# Reading an antibody interface with EthD, mutant by mutant

The target is EthD, an ethyl tert-butyl ether degradation protein from Gammaproteobacteria. Its site is a largely helical surface, rich in charged side chains, with a small contribution from strands.

Target sequence: MVYARTAFFQGTLTAPERQEFQDYMRAEVVPILQTFPGMQTLQLNFPEVIDPAGPQDLLLMMQHTYADQAAMDAALASERRTLSMHATNKILDKLAILVYHVNFQREALEPSLAK

The starting binder, an antibody Fv: VH: DVQLQESGPSLVKPSQTLSLTCSVTGDSVTRGQWSWIRKFPGNRLEYMGFVDQEGIPHYNPSLKSRISITRDTSKNQYYLDLNSVTTEDTATYYCANLRNGYWGQGTLVTVSA VL: DIVLTQSPATLSVTPGNSVSLSCRASQSFTDGIHWYQQKSHESPRLLIKYDDMRLSGIPSRFSGSGSGTDFTLSINSVETEDFGMYFCQQSISLPPTFGGGTKLEIK

Folding the sequences together gives this model.
């Protein structure tokens, strides 16, 4: 069962601050994340439109996947994870951004071929 | 207000395990990173390790063969176990959340026969 | 490990004068130095993060600067409550490390 660790970043930012956050994540954090042991995929999802019932302060949903829970746990215990957290915390502290995580069991299903 | 308080023995014999507890109030040990840091005689500070929001420990490589950091979320506490101590482990031990600048008052642990 | 070397070990100053405390790193980096104050029988107090980001509630007479391997904590017009130990700390590389400290004392 593939496991997906997902980070949800939340905050109220001006347009320049949002650009600063995105640039920092791409330049300083993603390169570290790409070196996590056992990681299969890494995705950055920047919100365009959030339904009125959704979290209006959502800035980024970042997800990375692993073959199983043991692989995910090993990655999270690695020194690479510690480095990424320290690098990320700089921009979070600067811009008052909050983060929380949800770990998912991923079920990947194939679409049907439409008639 | 967030408060951190160390507790445990002040005297430990060589070869024994040093065990300390950090009690956290005003915040949850499930949020962020919760560290152990020690200050040796002569004012040298050493970062020992931390437990993260998922409960996964991360250790200073110089200590990794002897150290264990764990937590109990129901008590909102986290713990330090340092095995096979010597007199060189005599220090003031702090629990801390470095990112937010929260520190306990520190507890002096003397390792002596 | 990144070694942080603080100088001088002791700095004597008359209140009202300005001082600079040095922290030199064994490797080059930016935005990686944090500064702490520790008075006798007290826990360390975080003053400055990421070289120059002063925390809320820290007096404006404290400032941080630096780049490369050379970092400085400056105190303009030292007040009597400023005497104590000052440590620099890095969290860029594992393990996080601290400098040996500078003692600021009354002249």
């Amino acid at each position: 069962m593939v496991y997906a660790r997902t980070a949800f970043f939340q905050g109220t930012l001006t347009a320049p601050e949002r650009q600063e956050f995105q640039d920092y994540m791409r330049a300083e954090v993603v390169p570290i994340l790409q070196t996590f042991p056992g990681m299969q995929t890494l995705q950055l999802n920047f919100p365009e439109v959030i339904d009125p019932a959704g979290p209006q302060d959502l800035l980024l949903m970042m997800q990375h996947t692993y073959a199983d829970q043991a692989a995910m746990d090993a990655a999270l215990a690695s020194e690479r994870r510690t480095l990424s957290m320290h690098a990320t915390n700089k921009i979070l502290d600067k811009l008052a951004i909050l983060v929380y995580h949800v770990n998912f069991q991923r079920e990947a299903l194939e679409p049907s071929l439409a008639k | 207000d967030v408060q951190l308080q160390e507790s445990g023995p002040s005297l430990v014999k060589p070869s024994q395990t040093l065990s300390l507890t950090c009690s956290v109030t005003g915040d949850s040990v499930t949020r962020g990173q919760w560290s152990w840091i020690r200050k040796f005689p002569g004012n040298r500070l050493e970062y020992m390790g931390f437990v993260d929001q998922e409960g996964i420990p991360h250790y200073n490589p110089s200590l990794k063969s002897r150290i264990s950091i764990t937590r109990d979320t129901s008590k909102n506490q986290y713990y330090l176990d340092l095995n096979s101590v010597t007199t060189e482990d005599t220090a003031t031990y702090y629990c801390a959340n470095l990112r937010n600048g929260y520190w306990g008052q520190g507890t002096l642990v003397t390792v002596s026969a | 490990d990144i070694v942080l070397t603080q100088s001088p070990a002791t700095l004597s100053v008359t209140p009202g004068n300005s001082v600079s405390l040095s922290c030199r790193a064994s490797q080059s980096f930016t935005d990686g130095i944090h500064w702490y104050q520790q008075k006798s029988h007290e826990s360390p107090r975080l003053l400055i993060k990421y070289d120059d980001m002063r925390l809320s509630g820290i007096p404006s007479r404290f400032s941080g600067s630096g780049s490369g391997t050379d970092f400085t904590l400056s105190i303009n017009s030292v007040e009597t409550e400023d005497f104590g130990m000052y440590f620099c700390q890095q969290s860029i590389s594992l393990p996080p490390t601290f400098g040996g400290g500078t003692k600021l004392e009354i002249k």

All structures and outcomes here come from computation, not from laboratory measurement. Numbering is sequential along each chain. Binder residues carry VH or VL, and residues without a prefix belong to the target. Each mutant is built on and compared with the current lead, initially the starting Fv.

## VH E54Q, VH R99L and VL P96T

VH E54 forms a salt bridge with R5. VH R99 forms another with D93, hydrogen-bonds to N89 and touches L92, while VL P96 has no stable contact. Will these mutations let the binder engage the target more strongly?

No, far less strongly, by prediction. No reliable binding pose emerges. Removing two charge pairs is a plausible cause, though the mutations cannot be judged separately.

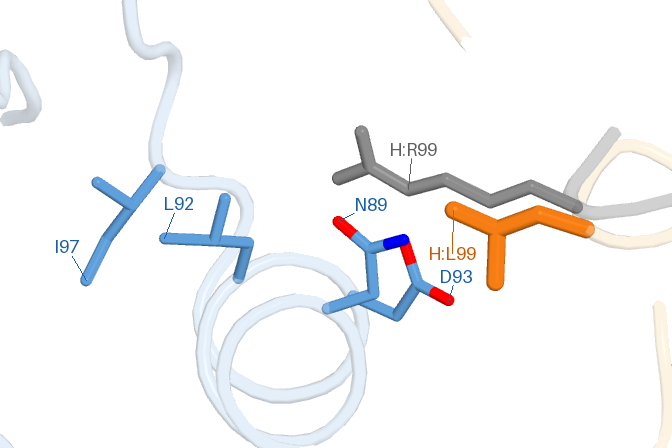
VH R99L is overlaid on the earlier pose, with the old side chain gray, the new one orange and target N89, L92, D93 and I97 blue. These views use one predicted model apiece and draw its polar contacts as dashes; the text counts only contacts that most of the models share.

## VH F50H

VH F50, in CDR-H2, only grazes T82. Is histidine here positive, negative or null for affinity?

Strongly positive, the prediction says, and this mutant becomes the current lead. The histidine still only grazes T82, but VH Q33 and the VL S91 backbone gain hydrogen bonds to H86. The smaller, more polar ring may help indirectly by letting its neighbours settle.

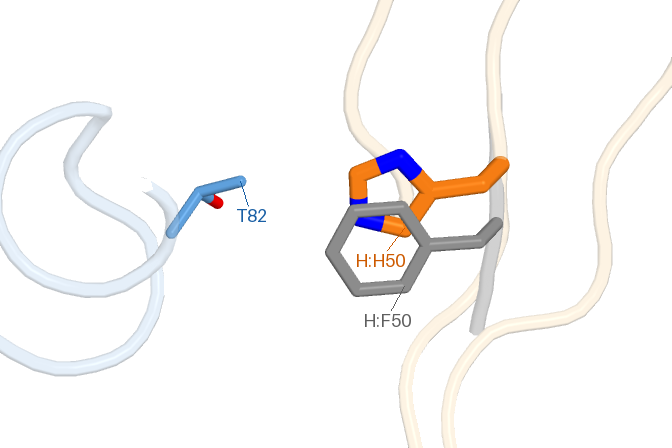
VH F50H is shown beside target T82.

## VH Q33D, VL S91E and VL L94F

VH Q33 touches M85 and, like the VL S91 backbone, hydrogen-bonds to H86. VL L94 rests against E79, T82 and L83. Is this a gain-of-affinity combination?

No, predicted affinity falls sharply. VH D33 finds no steady partner, VL F94 keeps only E79, and VH H58 loses its hydrogen bond to T82. These losses seem to outweigh new contacts with H86, including a hydrogen bond from VL E91.

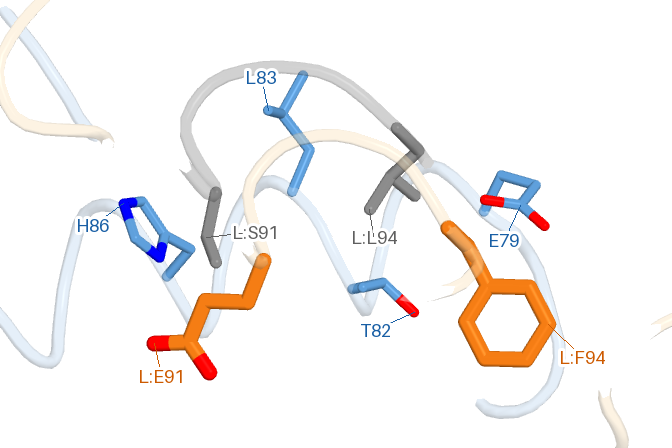
VL L94F and VL S91E appear with target E79, T82, L83 and H86.

## VH D52Y, VH I56Q, VH R99P and VL M53G

VH D52 pairs with R81, and VH I56 lies against L76 and A77. VH R99 holds N89 and D93, and VL M53 also touches D93. Would these mutations tighten or loosen the grip?

Loosen it greatly, as modelled, leaving no dependable pose. Two salt-bridging side chains disappear, and proline may also distort CDR-H3.

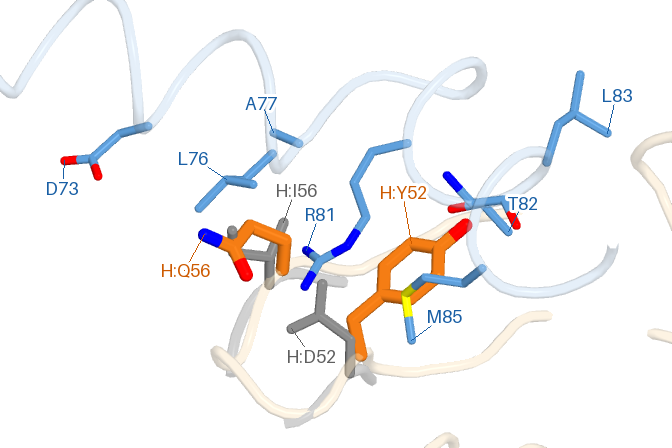
VH I56Q and VH D52Y are overlaid on the earlier pose near target L76, A77, R81 and M85.

## VH I56F, VH R99S, VL S91N and VL L94A

VH I56 covers L76 and A77, VH R99 binds N89 and D93, VL S91 meets H86, and VL L94 spans E79, T82 and L83. Would this mutant hurt the binder's grip?

Yes, binding is expected to be much weaker. The Fv cannot be placed with confidence. Serine cannot replace arginine's charge, nor alanine leucine's bulk, and either loss could contribute.

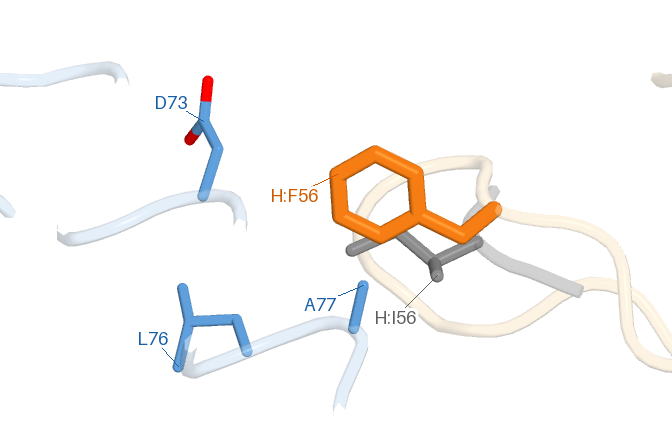
VH I56F is drawn with target D73, L76 and A77.

## VL D31L, VL Y50H, VL S91F and VL S93K

VL D31 pairs with K90, and VL Y50 hydrogen-bonds to D93 and the K90 backbone. VL S91 binds H86, while VL S93 brushes L83. Is this mutant affinity-enhancing, affinity-reducing or neutral?

Severely affinity-reducing, by computation. With no trustworthy pose, one can only suspect that the light chain's polar network along the helix is disrupted.

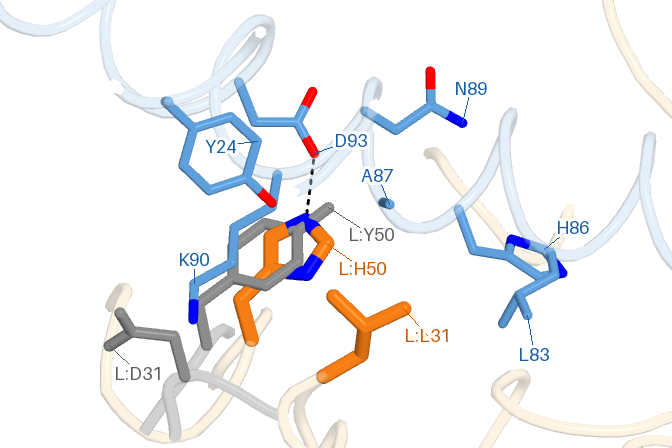
VL Y50H and VL D31L appear with target residues including H86, N89, K90 and D93.

## VH H58Y, VL D31A and VL M53Y

VH H58 touches A77 and hydrogen-bonds to T82. VL D31 pairs with K90, and VL M53 leans on D93. Will the binder engage more strongly with these mutations?

No, much less strongly in the model, which finds no convincing pose. The two bulky tyrosines might crowd the interface, but neither is tested alone.

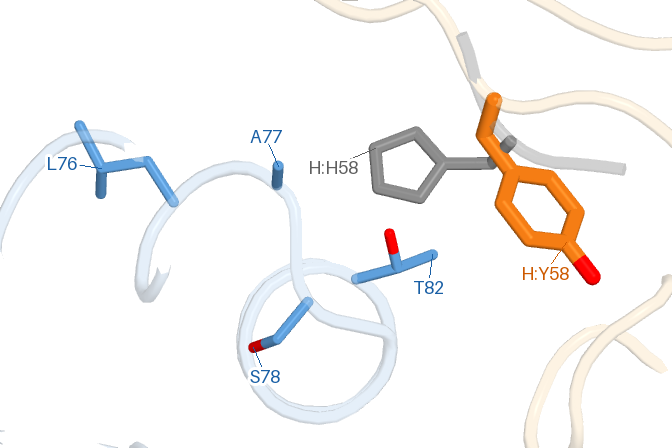
VH H58Y is shown with target L76, A77, S78 and T82.

## VH Q53W

VH Q53, in CDR-H2, lightly touches R5, R81, M85 and H101. Does tryptophan rate as positive, negative or null for affinity?

Negative, according to the prediction. The indole settles against H101 and the pose shifts. VH E54 gains a hydrogen bond to N103 but loses its salt bridge with R81, VH Q33 loses its bond to H86, and VH I56 leaves L76. Accommodating the ring apparently costs more than it returns.

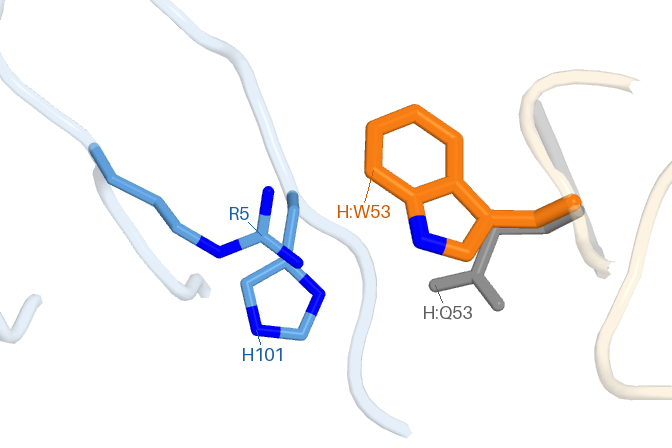
VH Q53W appears with target R5 and H101, with the old binder overlaid on the new pose.

## VL L94F

VL L94, in CDR-L3, sits against E79, T82 and L83. Is phenylalanine alone a gain-of-affinity substitution?

No, it reduces predicted affinity. The ring has no lasting contact, and the Fv shifts, gaining light-chain contacts with H86 while VH I56 leaves L76 and A77. In this lead, the larger side chain seems hard to fit without disturbing the heavy chain.

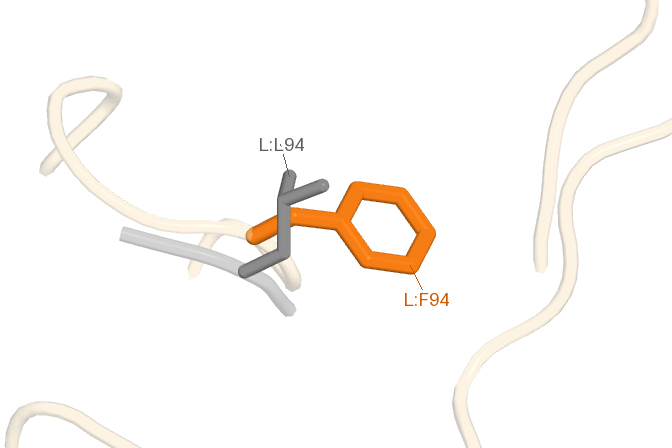
VL L94F is shown with the old binder overlaid on the new pose and no target residue in drawing range.

## VH Q33P, VL S91N and VL I92K

VH Q33 contacts M85 and H86, VL S91 binds H86 through its backbone, and VL I92 skims L83. Would these mutations tighten or loosen the grip?

Loosen it, in the model. Both VL positions keep their contacts, whereas VH P33 has no steady partner. Proline's inability to replace the glutamine's hydrogen bond may matter, although that mutation is not isolated.

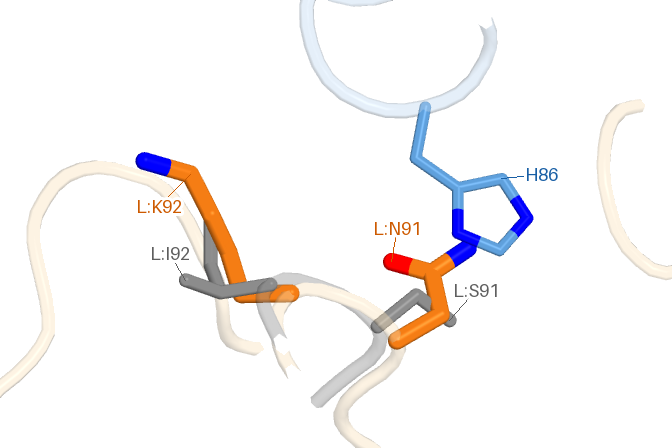
VL S91N and VL I92K are drawn with target H86.

## VH Q33D, VH D52S and VL S91E

VH Q33 meets M85 and H86, VH D52 pairs with R81, and VL S91 binds H86. Would this mutant hurt the binder's grip?

No, it is predicted to improve it, and the mutant becomes the current lead. VH D33, in CDR-H1, takes over the R81 salt bridge, while VL E91 keeps the backbone bond to H86. VH H50, VH Q53 and VH E54 gain contacts with T82, H101 and R5 respectively, though VH R99 loses its hydrogen bond to N89.

VH Q33D and VL S91E fare badly in the earlier mutant that retains VH D52 and adds VL L94F. Perhaps moving an acid near R81 works better than crowding two together.

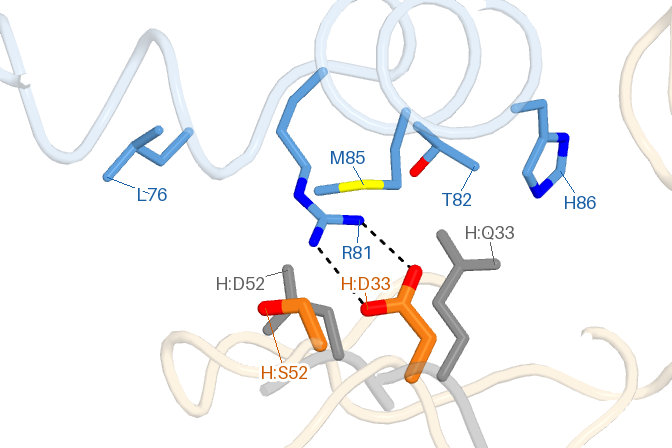
VH Q33D and VH D52S appear with target L76, R81, T82, M85 and H86.

## VH H50L, VH S52Y, VH H58N and VL Y50R

VH H50 and VH H58 both contact T82, VH S52 grazes R81, and VL Y50 lies against K90 and D93. Should this mutant be classed as affinity-enhancing, affinity-reducing or neutral?

Strongly affinity-reducing, as computed. VL R50 pairs with D93 and VH Y52 rests on R81 and M85, but VH L50 and VH N58 make no steady contact, and VH D33 loses R81. The new salt bridge apparently cannot offset those losses.

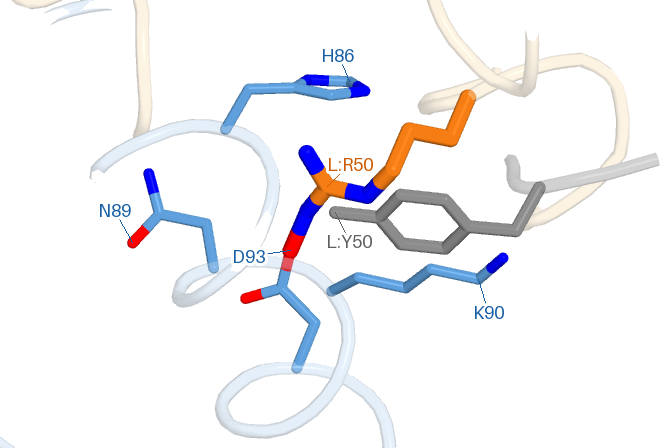
VL Y50R is shown with target H86, N89, K90 and D93.

## VH E54D, VH H58M, VL Y50Q and VL M53G

VH E54 bridges R5 and R81, VH H58 hydrogen-bonds to T82, and VL Y50 and VL M53 meet D93. Will these mutations let the binder engage more strongly?

No, predicted engagement is far weaker, and the pose is unresolved. Aspartate may be too short to reach both arginines, while the other mutations probably sacrifice hydrogen bonds and packing.

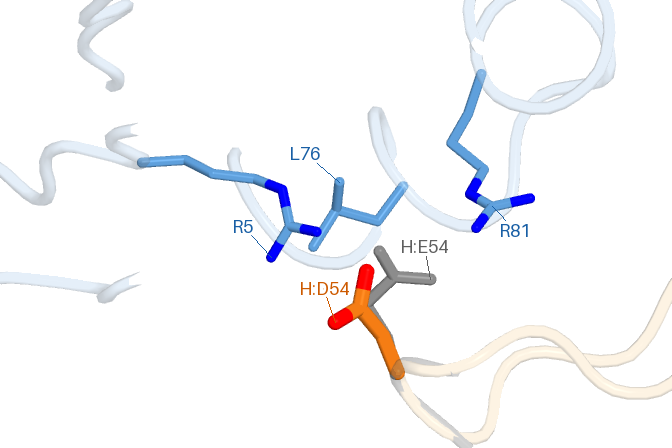
VH E54D is overlaid on the earlier pose beside target R5, L76 and R81.

## VL L94H

VL L94 still contacts E79, T82 and L83. Is histidine positive, negative or null for affinity?

Negative by a wide margin, the model indicates. Histidine keeps only E79. A polar ring is probably a poor match for the nonpolar surface offered by L83 and the methyl group of T82.

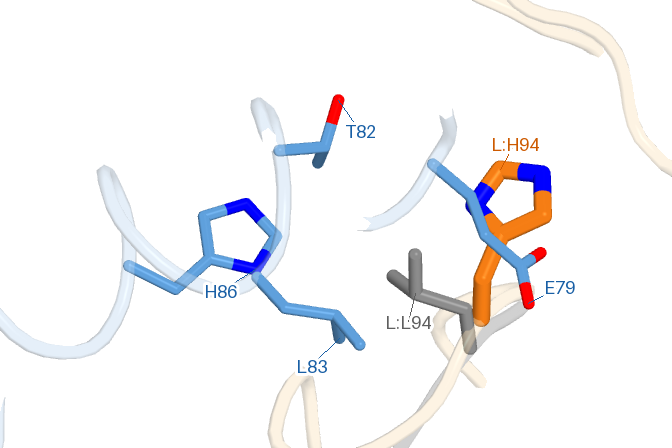
VL L94H is drawn with target E79, T82, L83 and H86.

## VH Q53E, VL D31G, VL I92V and VL L94F

VH Q53 hydrogen-bonds to H101, VL D31 pairs with K90, VL I92 brushes L83, and VL L94 covers E79, T82 and L83. Is this a gain-of-affinity combination?

Yes, predicted affinity improves, making this the current lead. VL F94 now keeps all of leucine's partners, suggesting that its fit depends on its surroundings. VH E53, VL G31 and VL V92 touch the target only lightly. With a hydrogen bond and a salt bridge gone, the contacts do not explain the gain.

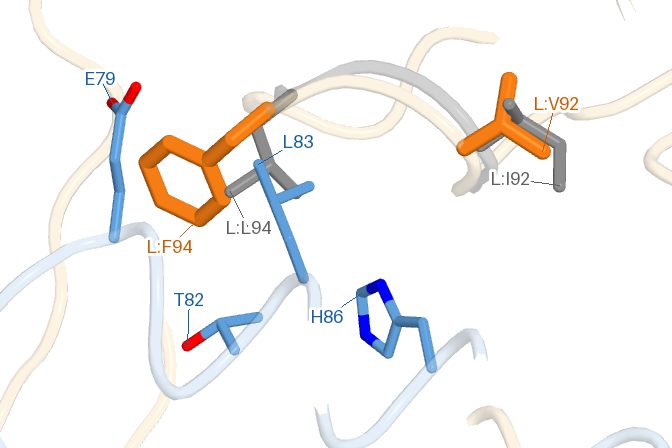
VL L94F and VL I92V appear with target E79, T82, L83 and H86.

## VL F94L

VL F94 lies across E79, T82 and L83. Would restoring leucine tighten or loosen the grip?

Likely neither, by prediction, so the current lead keeps phenylalanine. Leucine reaches the same residues, which suggests that the preceding gain arises among the other three mutations.

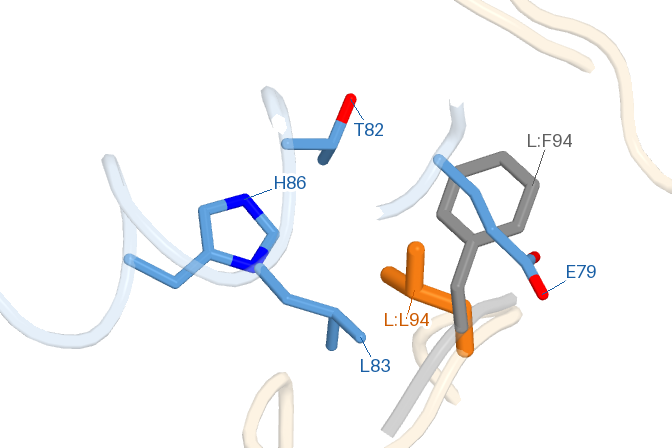
VL F94L is shown with target E79, T82, L83 and H86.

## VH D33F, VH H58S and VL E91S

VH D33 pairs with R81. VH H58 touches A77 and hydrogen-bonds to T82 and the L76 backbone, while the VL E91 backbone binds H86. Would this mutant hurt the binder's grip?

Yes, it is expected to weaken binding greatly. VH F33 rests on R81 and M85 without a charge pair, VH S58 scarcely reaches A77 and T82, and VL S91 touches H86 without the hydrogen bond. The added packing seems a poor exchange for these polar bonds.

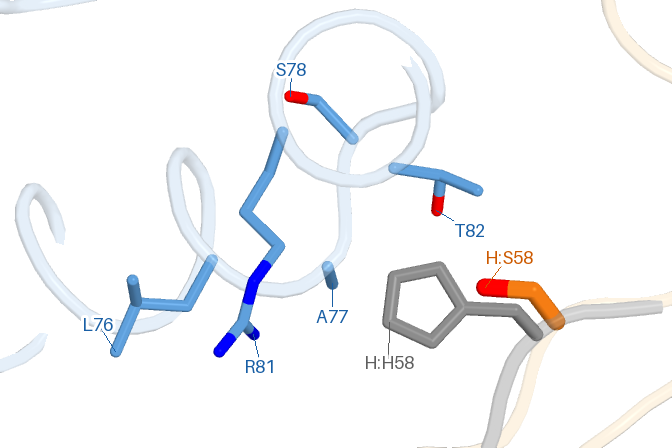
VH H58S is drawn with target L76, A77, S78, R81 and T82.

## What EthD asks of a binder

The best design carries VH Q33D, VH F50H, VH D52S and VH Q53E, together with VL D31G, VL S91E, VL I92V and VL L94F. It has a confidently modelled interface and is predicted to bind far better than the starting Fv.

Its sequence: VH: DVQLQESGPSLVKPSQTLSLTCSVTGDSVTRGDWSWIRKFPGNRLEYMGHVSEEGIPHYNPSLKSRISITRDTSKNQYYLDLNSVTTEDTATYYCANLRNGYWGQGTLVTVSA VL: DIVLTQSPATLSVTPGNSVSLSCRASQSFTGGIHWYQQKSHESPRLLIKYDDMRLSGIPSRFSGSGSGTDFTLSINSVETEDFGMYFCQQEVSFPPTFGGGTKLEIK

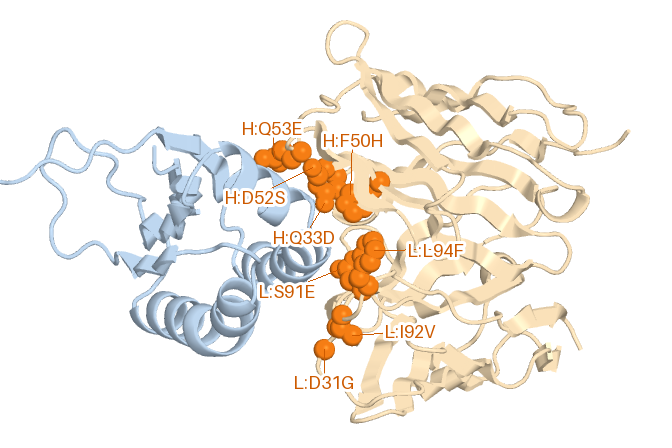
The final complex shows the target in pale blue and the binder in pale orange, with mutated side chains as orange spheres.

The predictions favor acids facing the target's arginines: VH D33 for R81, accompanied by a small VH S52, and VH E54 for both R5 and R81. Around T82 they favor hydrogen-bonding histidines at VH 50 and VH 58, with VH F50H the only mutation shown to help on its own. Nonpolar side chains suit VH 56, where isoleucine covers L76 and A77, and VL 94, where leucine works and phenylalanine fits only in some surroundings.

Farther along, H86 takes a backbone hydrogen bond from VL E91. D93 is held by the positive charges of VH R99 and framework VL K49, a hydrogen bond from VL Y50 and packing from VL M53. The salt bridge to K90 appears dispensable.

The predictions argue against tryptophan at VH 53 and histidine at VL 94. They also discourage replacing VH R99, VH H58 or VL Y50, although that evidence comes entirely from mutants with several changes.